Biochemist: The target is a lipoprotein, with this sequence: MARRSLPTAAAFAVGAALLLTACGGGGDDGSKDKTEGAGGGSDKPSASASADPAGPDVSVPKDLNLVFDFSAPSDPKQAGAVDNAANYIRALKHGIVRQDANDPGYRYYSGAQAARYAKTQINAWIDGGWVPTGTDRYFKSDATELSEGKAVLVTFCRNQAKSFSKDIKGGKVHTGKESLDSYQKFSVLMSPPKGGDKIWKAQKIEVQGRVKECRG

The starting minibinder is: DLSFYKLDEEEQKIFNEFKKEYEKFVKKGNNSDDDFIKFIDDFRDKHGLPPDILIMLFIYFLDRWRRFRR

Here is the predicted structure of the unmutated complex.
């Protein structure tokens, strides 16, 4: 008997995100002088720096190397959609490493079917007792405005040849070899900022495996 | 729920092979979560499956396993 209802209290995990935005009163961010782009070096902390500063933390541990080799479209709206599709993936991975199916990250960057995808993925990793490790590379981003004028379809490739699962108990890493199975194509429908939403949000996702043009 | 995925023929073959092995696993009277996790780990290792295919199989069969376990 499957149970789709959420736990009784987990519904307010979203409150933590409001805390982050409420900090605006403590000082404009200009006085912190470089929440972004600062630090000169910029790597693992830059995963937080490349995410929306008003959003939840989506950082991951150093043993999970998430690489986004995305080109920014020249249209700022399409560039925003592409950036937030990457942030949706970061948020999904963050929820997995946190082992929390109610993590605020994916809930901030998604809705509808895409939020269900993220929650389903996170629950599966929790129930299996696994966390991801290694290198997971996303590349060949593309953005297409749909004729309805109200959405951007973002597509990209994934190379998971060096992305592995690790047992939480005992720490065993399950490796595999590169093959056509390493290459996926993601199609993510992004909705624009509207109403109280400040960012593009993922609403629908489709994943296609064994995609030859995604080899690389 | 496979609605998130678009499977090609090779992925469908792996799915079908896992389904056959899963039916044998269930018939042996294995009952613990550890038994199921070891079963899917062994299948993953035998076939060299990447994590996304492992997770897809796990999502699809998880509800069946939970109903069987209860």
């Amino acid at each position: 008997m499957a149970r789709r209802s959420l736990p009784t209290a987990a519904a307010f995990a979203v409150g933590a995100a409001l805390l982050l935005t409420a900090c605006g009163g403590g000082g404009d961010d200009g006085s912190k002088d470089k929440t972004e782009g600062a630090g000169g070096g910029s790597d693992k902390p830059s995963a937080s720096a490349s995410a929306d500063p008003a959003g939840p933390d989506v950082s991951v541990p150093k043993d999970l190397n998430l690489v986004f080799d995305f080109s920014a479209p020249s249209d700022p709206k399409q560039a925003g959609a592409v950036d937030n599709a990457a942030n949706y993936i970061r948020a999904l991975k963050h929820g997995i490493v946190r082992q929390d199916a109610n993590d605020p990250g994916y809930r901030y960057y998604s809705g509808a079917q895409a939020a269900r995808y993220a929650k389903t993925q996170i629950n599966a990793w929790i129930d299996g007792g696994w966390v991801p490790t290694g290198t997971d590379r996303y590349f060949k981003s593309d953005a297409t405005e749909l004729s309805e004028g109200k959405a951007v379809l973002v597509t990209f490739c994934r190379n998971q040849a060096k992305s592995f699962s690790k047992d939480i108990k005992g720490g065993k890493v399950h490796t595999g070899k590169e093959s056509l199975d390493s290459y996926q194509k993601f199609s993510v429908l992004m909705s624009p900022p509207k109403g109280g939403d400040k960012i593009w949000k993922a609403q629908k996702i489709e994943v296609q495996g064994r995609v030859k043009e995604c080899r690389g | 729920d496979l609605s998130f995925y678009k499977l090609d023929e090779e992925e469908q073959k792996i799915f079908n092979e896992f389904k056959k092995e899963y039916e044998k696993f269930v018939k042996k009277g294995n009952n613990s979560d550890d038994d199921f996790i070891k079963f899917i780990d062994d299948f993953r290792d035998k076939h060299g499956l990447p994590p996304d295919i492992l997770i897809m199989l796990f999502i699809y069969f998880l509800d069946r396993w939970r109903r069987f376990r209860r």

All structures and binding effects here are inferred by computation, not measured.

The first mutant is F4H. What does binder Phe4 touch, and how does histidine fare?

Structural biologist: Phe4 sits in a loop, against target Gln113, Arg116, Tyr117 and Thr120, with a backbone hydrogen bond to Val207. The substitution is predicted to weaken binding greatly. His4 keeps only Tyr117 and the backbone bond, so its smaller, more polar ring probably covers this patch poorly.

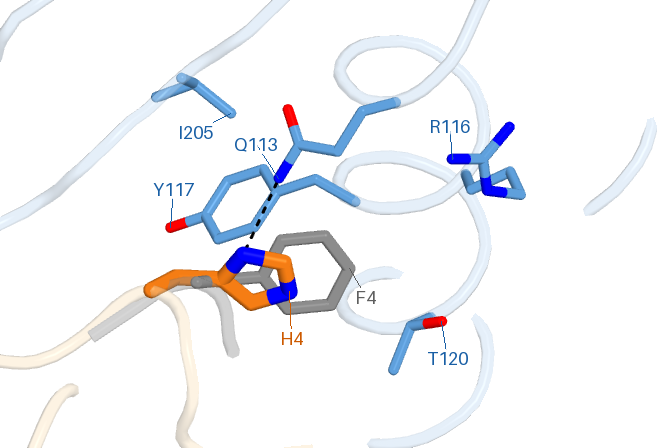
F4H, with the old side chain in gray, the new one in orange, and target Gln113, Arg116, Tyr117 and Thr120 in blue. These views use one predicted model apiece and draw its polar contacts as dashes; a bond that most other predictions lack is treated as absent in the text.

Biochemist: What about I59L? Binder Ile59, in helix 3, rests against target Thr120 and Ala124.

Structural biologist: The calculation disfavors it. Leu59 meets the same residues, but the binder shifts position. Side-chain shape may matter, though the contacts alone don't explain the result.

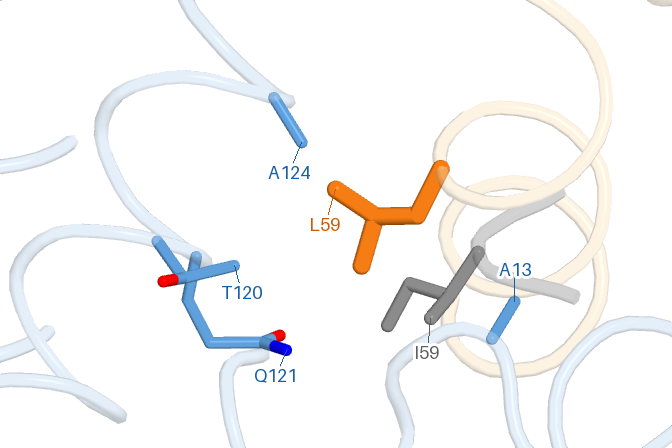
I59L beside target Thr120, Gln121 and Ala124.

Biochemist: F4N+L54F changes Phe4 on its Tyr117 patch of the target, plus Leu54, which touches target Trp130 from helix 3. What happens?

Structural biologist: The pair is predicted to diminish binding sharply. Phe54 still touches Trp130, but Asn4 has no stable partner, the binder moves, and its Tyr5 loses a hydrogen bond to target Gln121. Losing the ring at position 4 plausibly contributes, but this mutant can't apportion the blame.

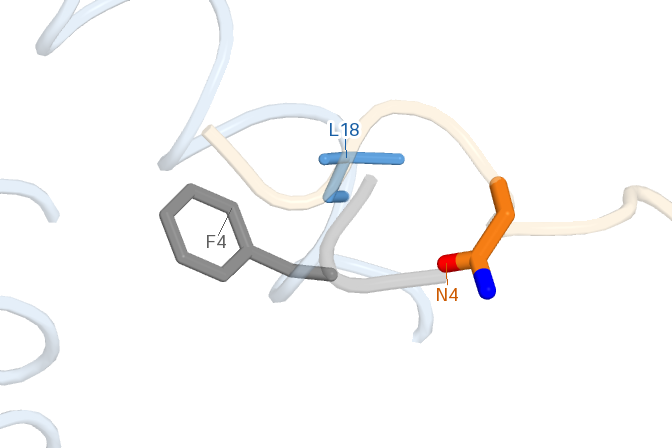
F4N with target Leu18, the old binder superimposed on the new pose.

Biochemist: In helix 2, binder Arg44 hydrogen-bonds to target Ser165 and His174. How does R44Y do?

Structural biologist: It is predicted to weaken binding. Tyr44 lies against His174 and bonds to its backbone, but the Ser165 bond disappears, and binder Asp52 loses target Gln160. A rigid ring seems less able than flexible arginine to reach both partners.

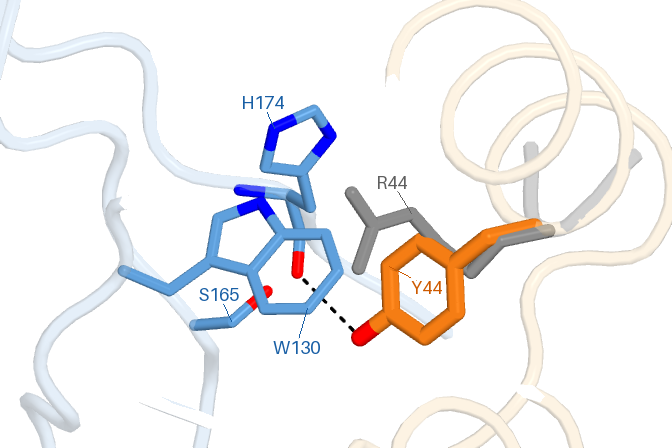
R44Y among target Trp130, Ser165 and His174.

Biochemist: And D8N? Asp8, in a binder loop, forms a salt bridge with target Arg210.

Structural biologist: That substitution is predicted to strengthen binding, and the mutant replaces the starting sequence as the working design. Asn8 trades the salt bridge for a hydrogen bond to the backbone of target Gly209. Exposed salt bridges often contribute little because water competes for both charges, so a neutral amide bonding to the backbone may be worth more here.

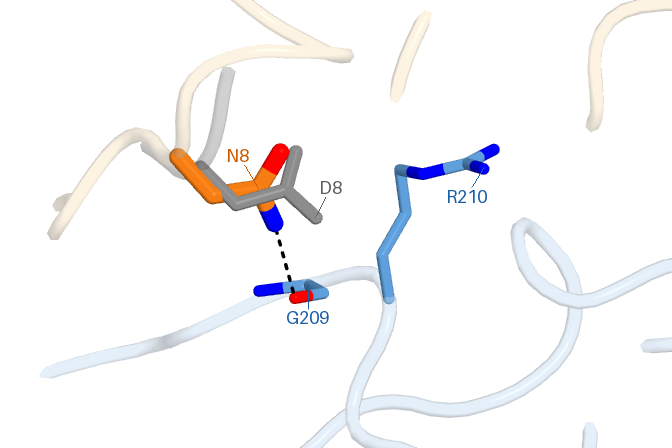
D8N with target Gly209 and Arg210, the old binder superimposed on the new pose.

Biochemist: Binder Arg66, in helix 3, also makes a salt bridge, with target Asp127. What does R66I do?

Structural biologist: Predicted binding diminishes, so arginine stays. Ile66 makes no lasting contact, and elsewhere binder Ile40 loses target Trp130 while binder Asp52 loses a backbone hydrogen bond to target Gln160. Unlike at position 8, nothing replaces the charge pair, which may explain the difference.

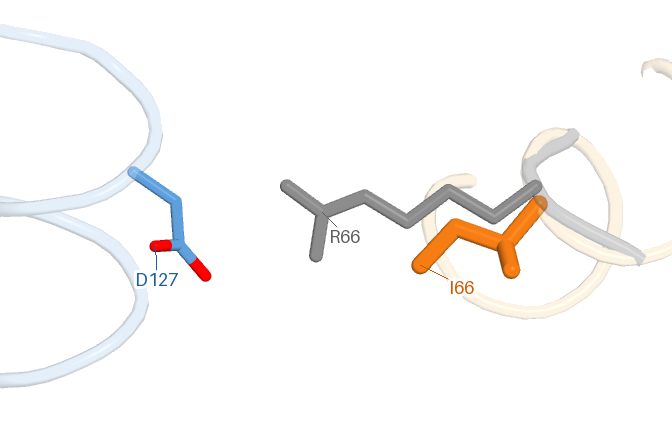
R66I and target Asp127.

Biochemist: I37V+D41N alters helix 2. Ile37 touches target Gly128, while Asp41 hydrogen-bonds to target Trp130 and lies near target Asp167. How does it compare?

Structural biologist: It is favored by the calculation, and both substitutions enter the working design. Val37 still touches Gly128, and Asn41 keeps the Trp130 bond while also contacting target His174. Relief of repulsion between the aspartates is a likely reason, although neither substitution appears alone.

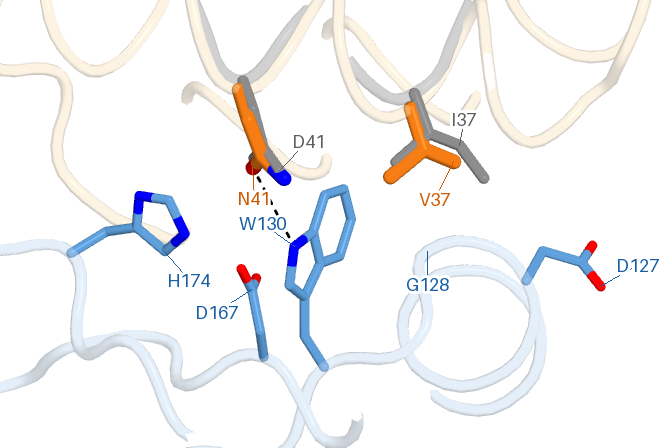
I37V+D41N with target Gly128, Trp130, Asp167 and His174.

Biochemist: What about P50L+P51I? Loop residue Pro50 touches target Gln160 and Asp181, and Pro51, starting helix 3, touches target Trp125, Ser163 and Phe164.

Structural biologist: Together they are predicted to boost binding, and both are carried forward. Leu50 keeps the old partners and adds target Ala161, Gly176, Lys177 and Ser182. Ile51 lies against Trp125, Gln160, Ser163 and Ser165, with a backbone hydrogen bond to Gln160. Binder Gly48 gains a backbone bond to Lys177, though binder Ile55 loses target Ala124. Replacing prolines frees backbone amides and relaxes the turn, which may let it fit the target more closely. The credit belongs to the pair.

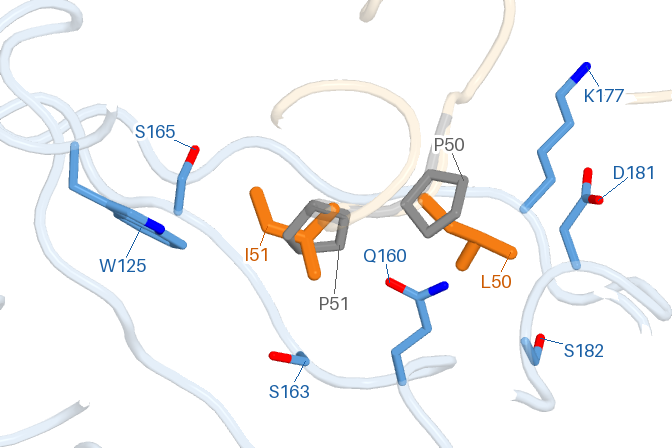
P50L+P51I amid target Trp125, Gln160, Ser163, Ser165, Lys177, Asp181 and Ser182.

Biochemist: Now L54F comes alone, where the binder's leucine meets target Trp130. What is the outcome?

Structural biologist: It is predicted to weaken binding. Phe54 retains Trp130, but the binder repositions: its Phe4 loses target Arg116 and Thr120, and its Lys6 loses target Glu206. The extra bulk may lever that distant loop out of place.

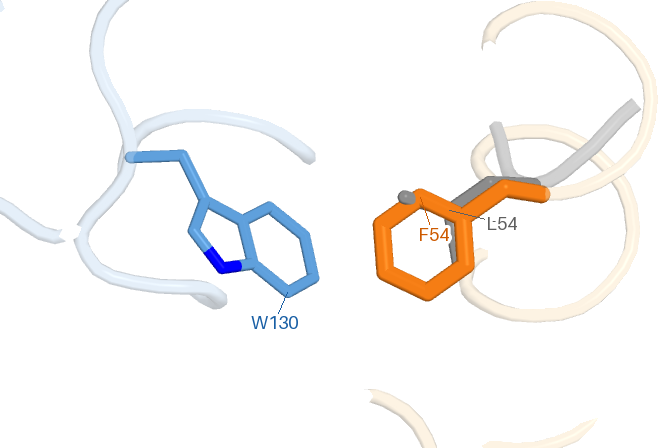
L54F next to target Trp130.

Biochemist: In that loop, Lys6 lies against target Glu206 and Gln208 and pairs its backbone with Val207. Does K6I matter?

Structural biologist: Predicted binding is essentially unchanged, and the working design keeps lysine. The pose shifts and the Gln208 contact goes, but Ile6 holds Glu206 and the backbone bond. The main chain probably matters more here than the charge.

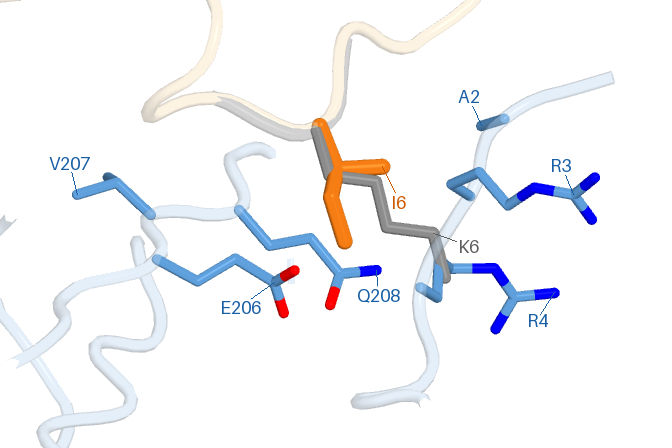
K6I with target residues including Glu206, Val207 and Gln208.

Biochemist: And K6I+E23D, which also changes a helix 1 glutamate that has no regular target partner?

Structural biologist: The calculation neither favors nor disfavors it, so it isn't adopted. Ile6 makes the same contacts as in the single mutant, and Asp23 stays unengaged, consistent with a position outside the interface. Binder Asp45 stops leaning on target His174, at no evident cost.

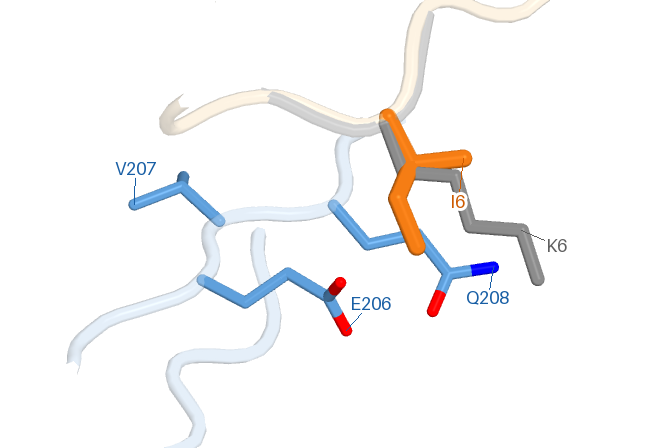
K6I from the double mutant, with target Glu206, Val207 and Gln208.

Biochemist: Binder Glu10, in helix 1, touches target Arg210. What comes of E10M?

Structural biologist: It leaves predicted binding about level, and glutamate remains. Met10 touches Arg210 too, suggesting that this contact doesn't depend on a negative charge.

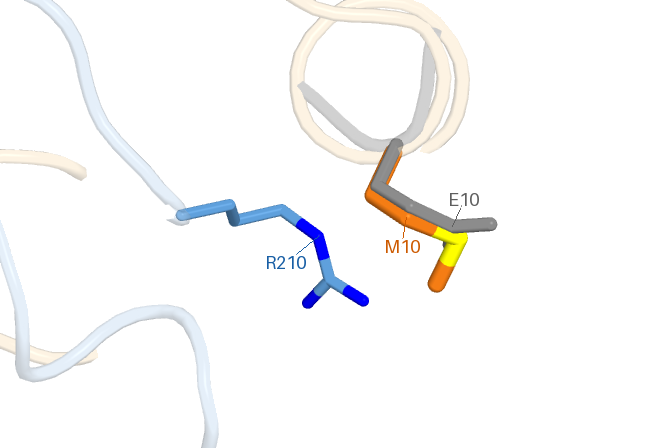
E10M with target Arg210, the old binder superimposed on the new pose.

Biochemist: F4K+V37P replaces the ring lying against target Gln113, Arg116, Tyr117 and Thr120, and the helix 2 valine beside target Gly128. How does it fare?

Structural biologist: It is strongly disfavored by the calculation. The binder can't be placed reliably, so there are no new contacts to interpret. Lysine would bring positive charge near Arg116, and proline could distort the helix, but both explanations are conjecture.

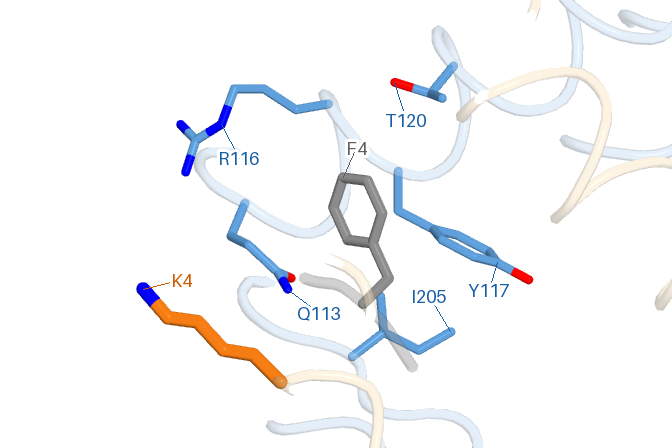
F4K overlaid on the earlier design's pose, with target Gln113, Arg116, Tyr117 and Thr120.

Biochemist: What about I40M+D52E? Ile40 in helix 2 touches target Trp130. Asp52 in helix 3 now has a salt bridge to target Arg158, a hydrogen bond to Gln184 and a backbone bond to Gln160.

Structural biologist: This mutant is predicted to diminish binding. Met40 comes away from Trp130. Glu52 keeps Arg158 and Gln160 but hydrogen-bonds to target Gln121 instead of Gln184. Although binder Ile55 regains target Ala124, binder Leu50 loses target Ala161, and Ile51 its bond to Gln160. The longer acid may unsettle the turn, or the lost Trp130 contact may be responsible, or both.

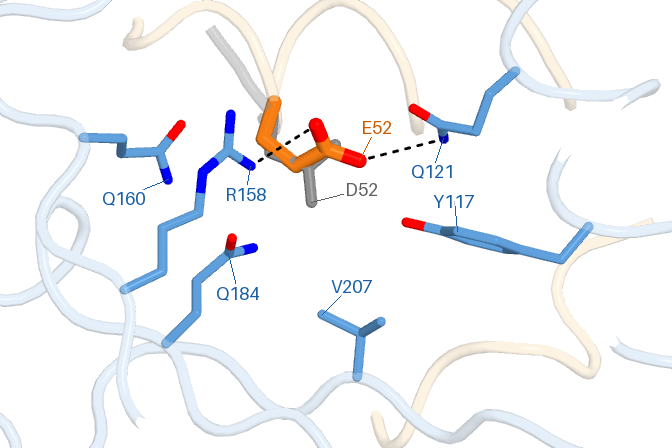
D52E with target Gln121, Arg158, Gln160 and Gln184.

Biochemist: F4Y+R44T adds a hydroxyl to the ring beside target Tyr117 and shortens the residue that reaches target Ser165 and His174. What is predicted?

Structural biologist: A large weakening of binding. Neither Tyr4 nor Thr44 holds a target contact, and the binder shifts, breaking the bonds from its Tyr5 and Lys6 to target Gln121 and Val207. Either substitution could be responsible, though the result fits the idea that position 4 tolerates polarity poorly and position 44 benefits from reaching Ser165.

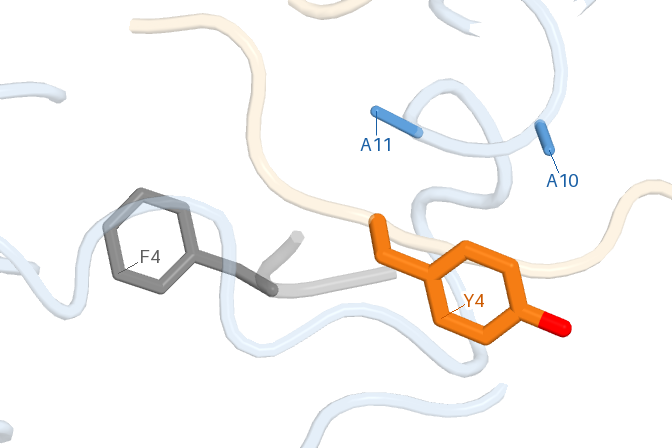
F4Y with target Ala10 and Ala11, the old binder superimposed on the new pose.

Biochemist: Which design comes out best overall?

Structural biologist: The working design carrying D8N+I37V+D41N+P50L+P51I. It is predicted to bind much more strongly than the start, and its interface is modelled with confidence. Its sequence is: DLSFYKLNEEEQKIFNEFKKEYEKFVKKGNNSDDDFVKFINDFRDKHGLLIDILIMLFIYFLDRWRRFRR

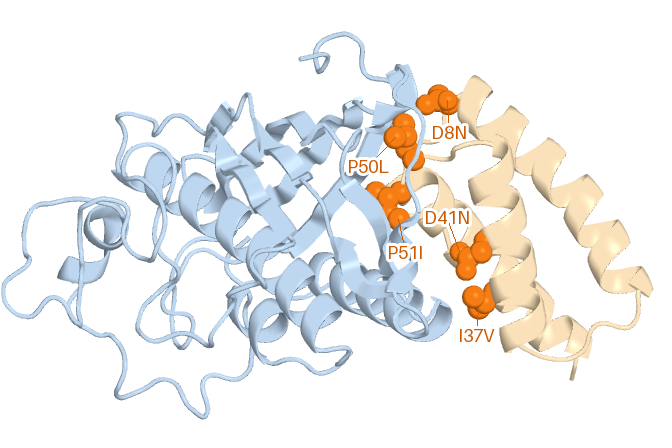
The final complex, with the target pale blue, the binder pale orange, and side chains that differ from the start as orange spheres.

Biochemist: So what does this target want from a binder?

Structural biologist: The predictions favor phenylalanine at binder position 4, against the target helix around Tyr117, followed by backbone pairing from position 6 to target Val207 and an asparagine at 8 for target Gly209. The side chains at 6 and 10 appear more forgiving.

Around target Trp130, they favor nonpolar packing from binder Ile40, Leu54, Ile55 and Phe58, although 55 and 58 are never varied, with isoleucine over leucine at nearby 59. Val37 with neutral Asn41 is favored as a pair, as are Leu50 and Ile51 in place of prolines near target Gln160. The favored design also keeps charged residues that have partners: binder Arg44 with target Ser165, binder Asp52 with target Arg158, and binder Arg66 with target Asp127.

The predictions argue against more polar residues at 4, a bulky ring at 54, and giving up either arginine's polar contacts. More tentatively, since the evidence comes from double mutants, they discourage an acid beside target Asp167, proline at 37, methionine at 40 and a longer acid at 52.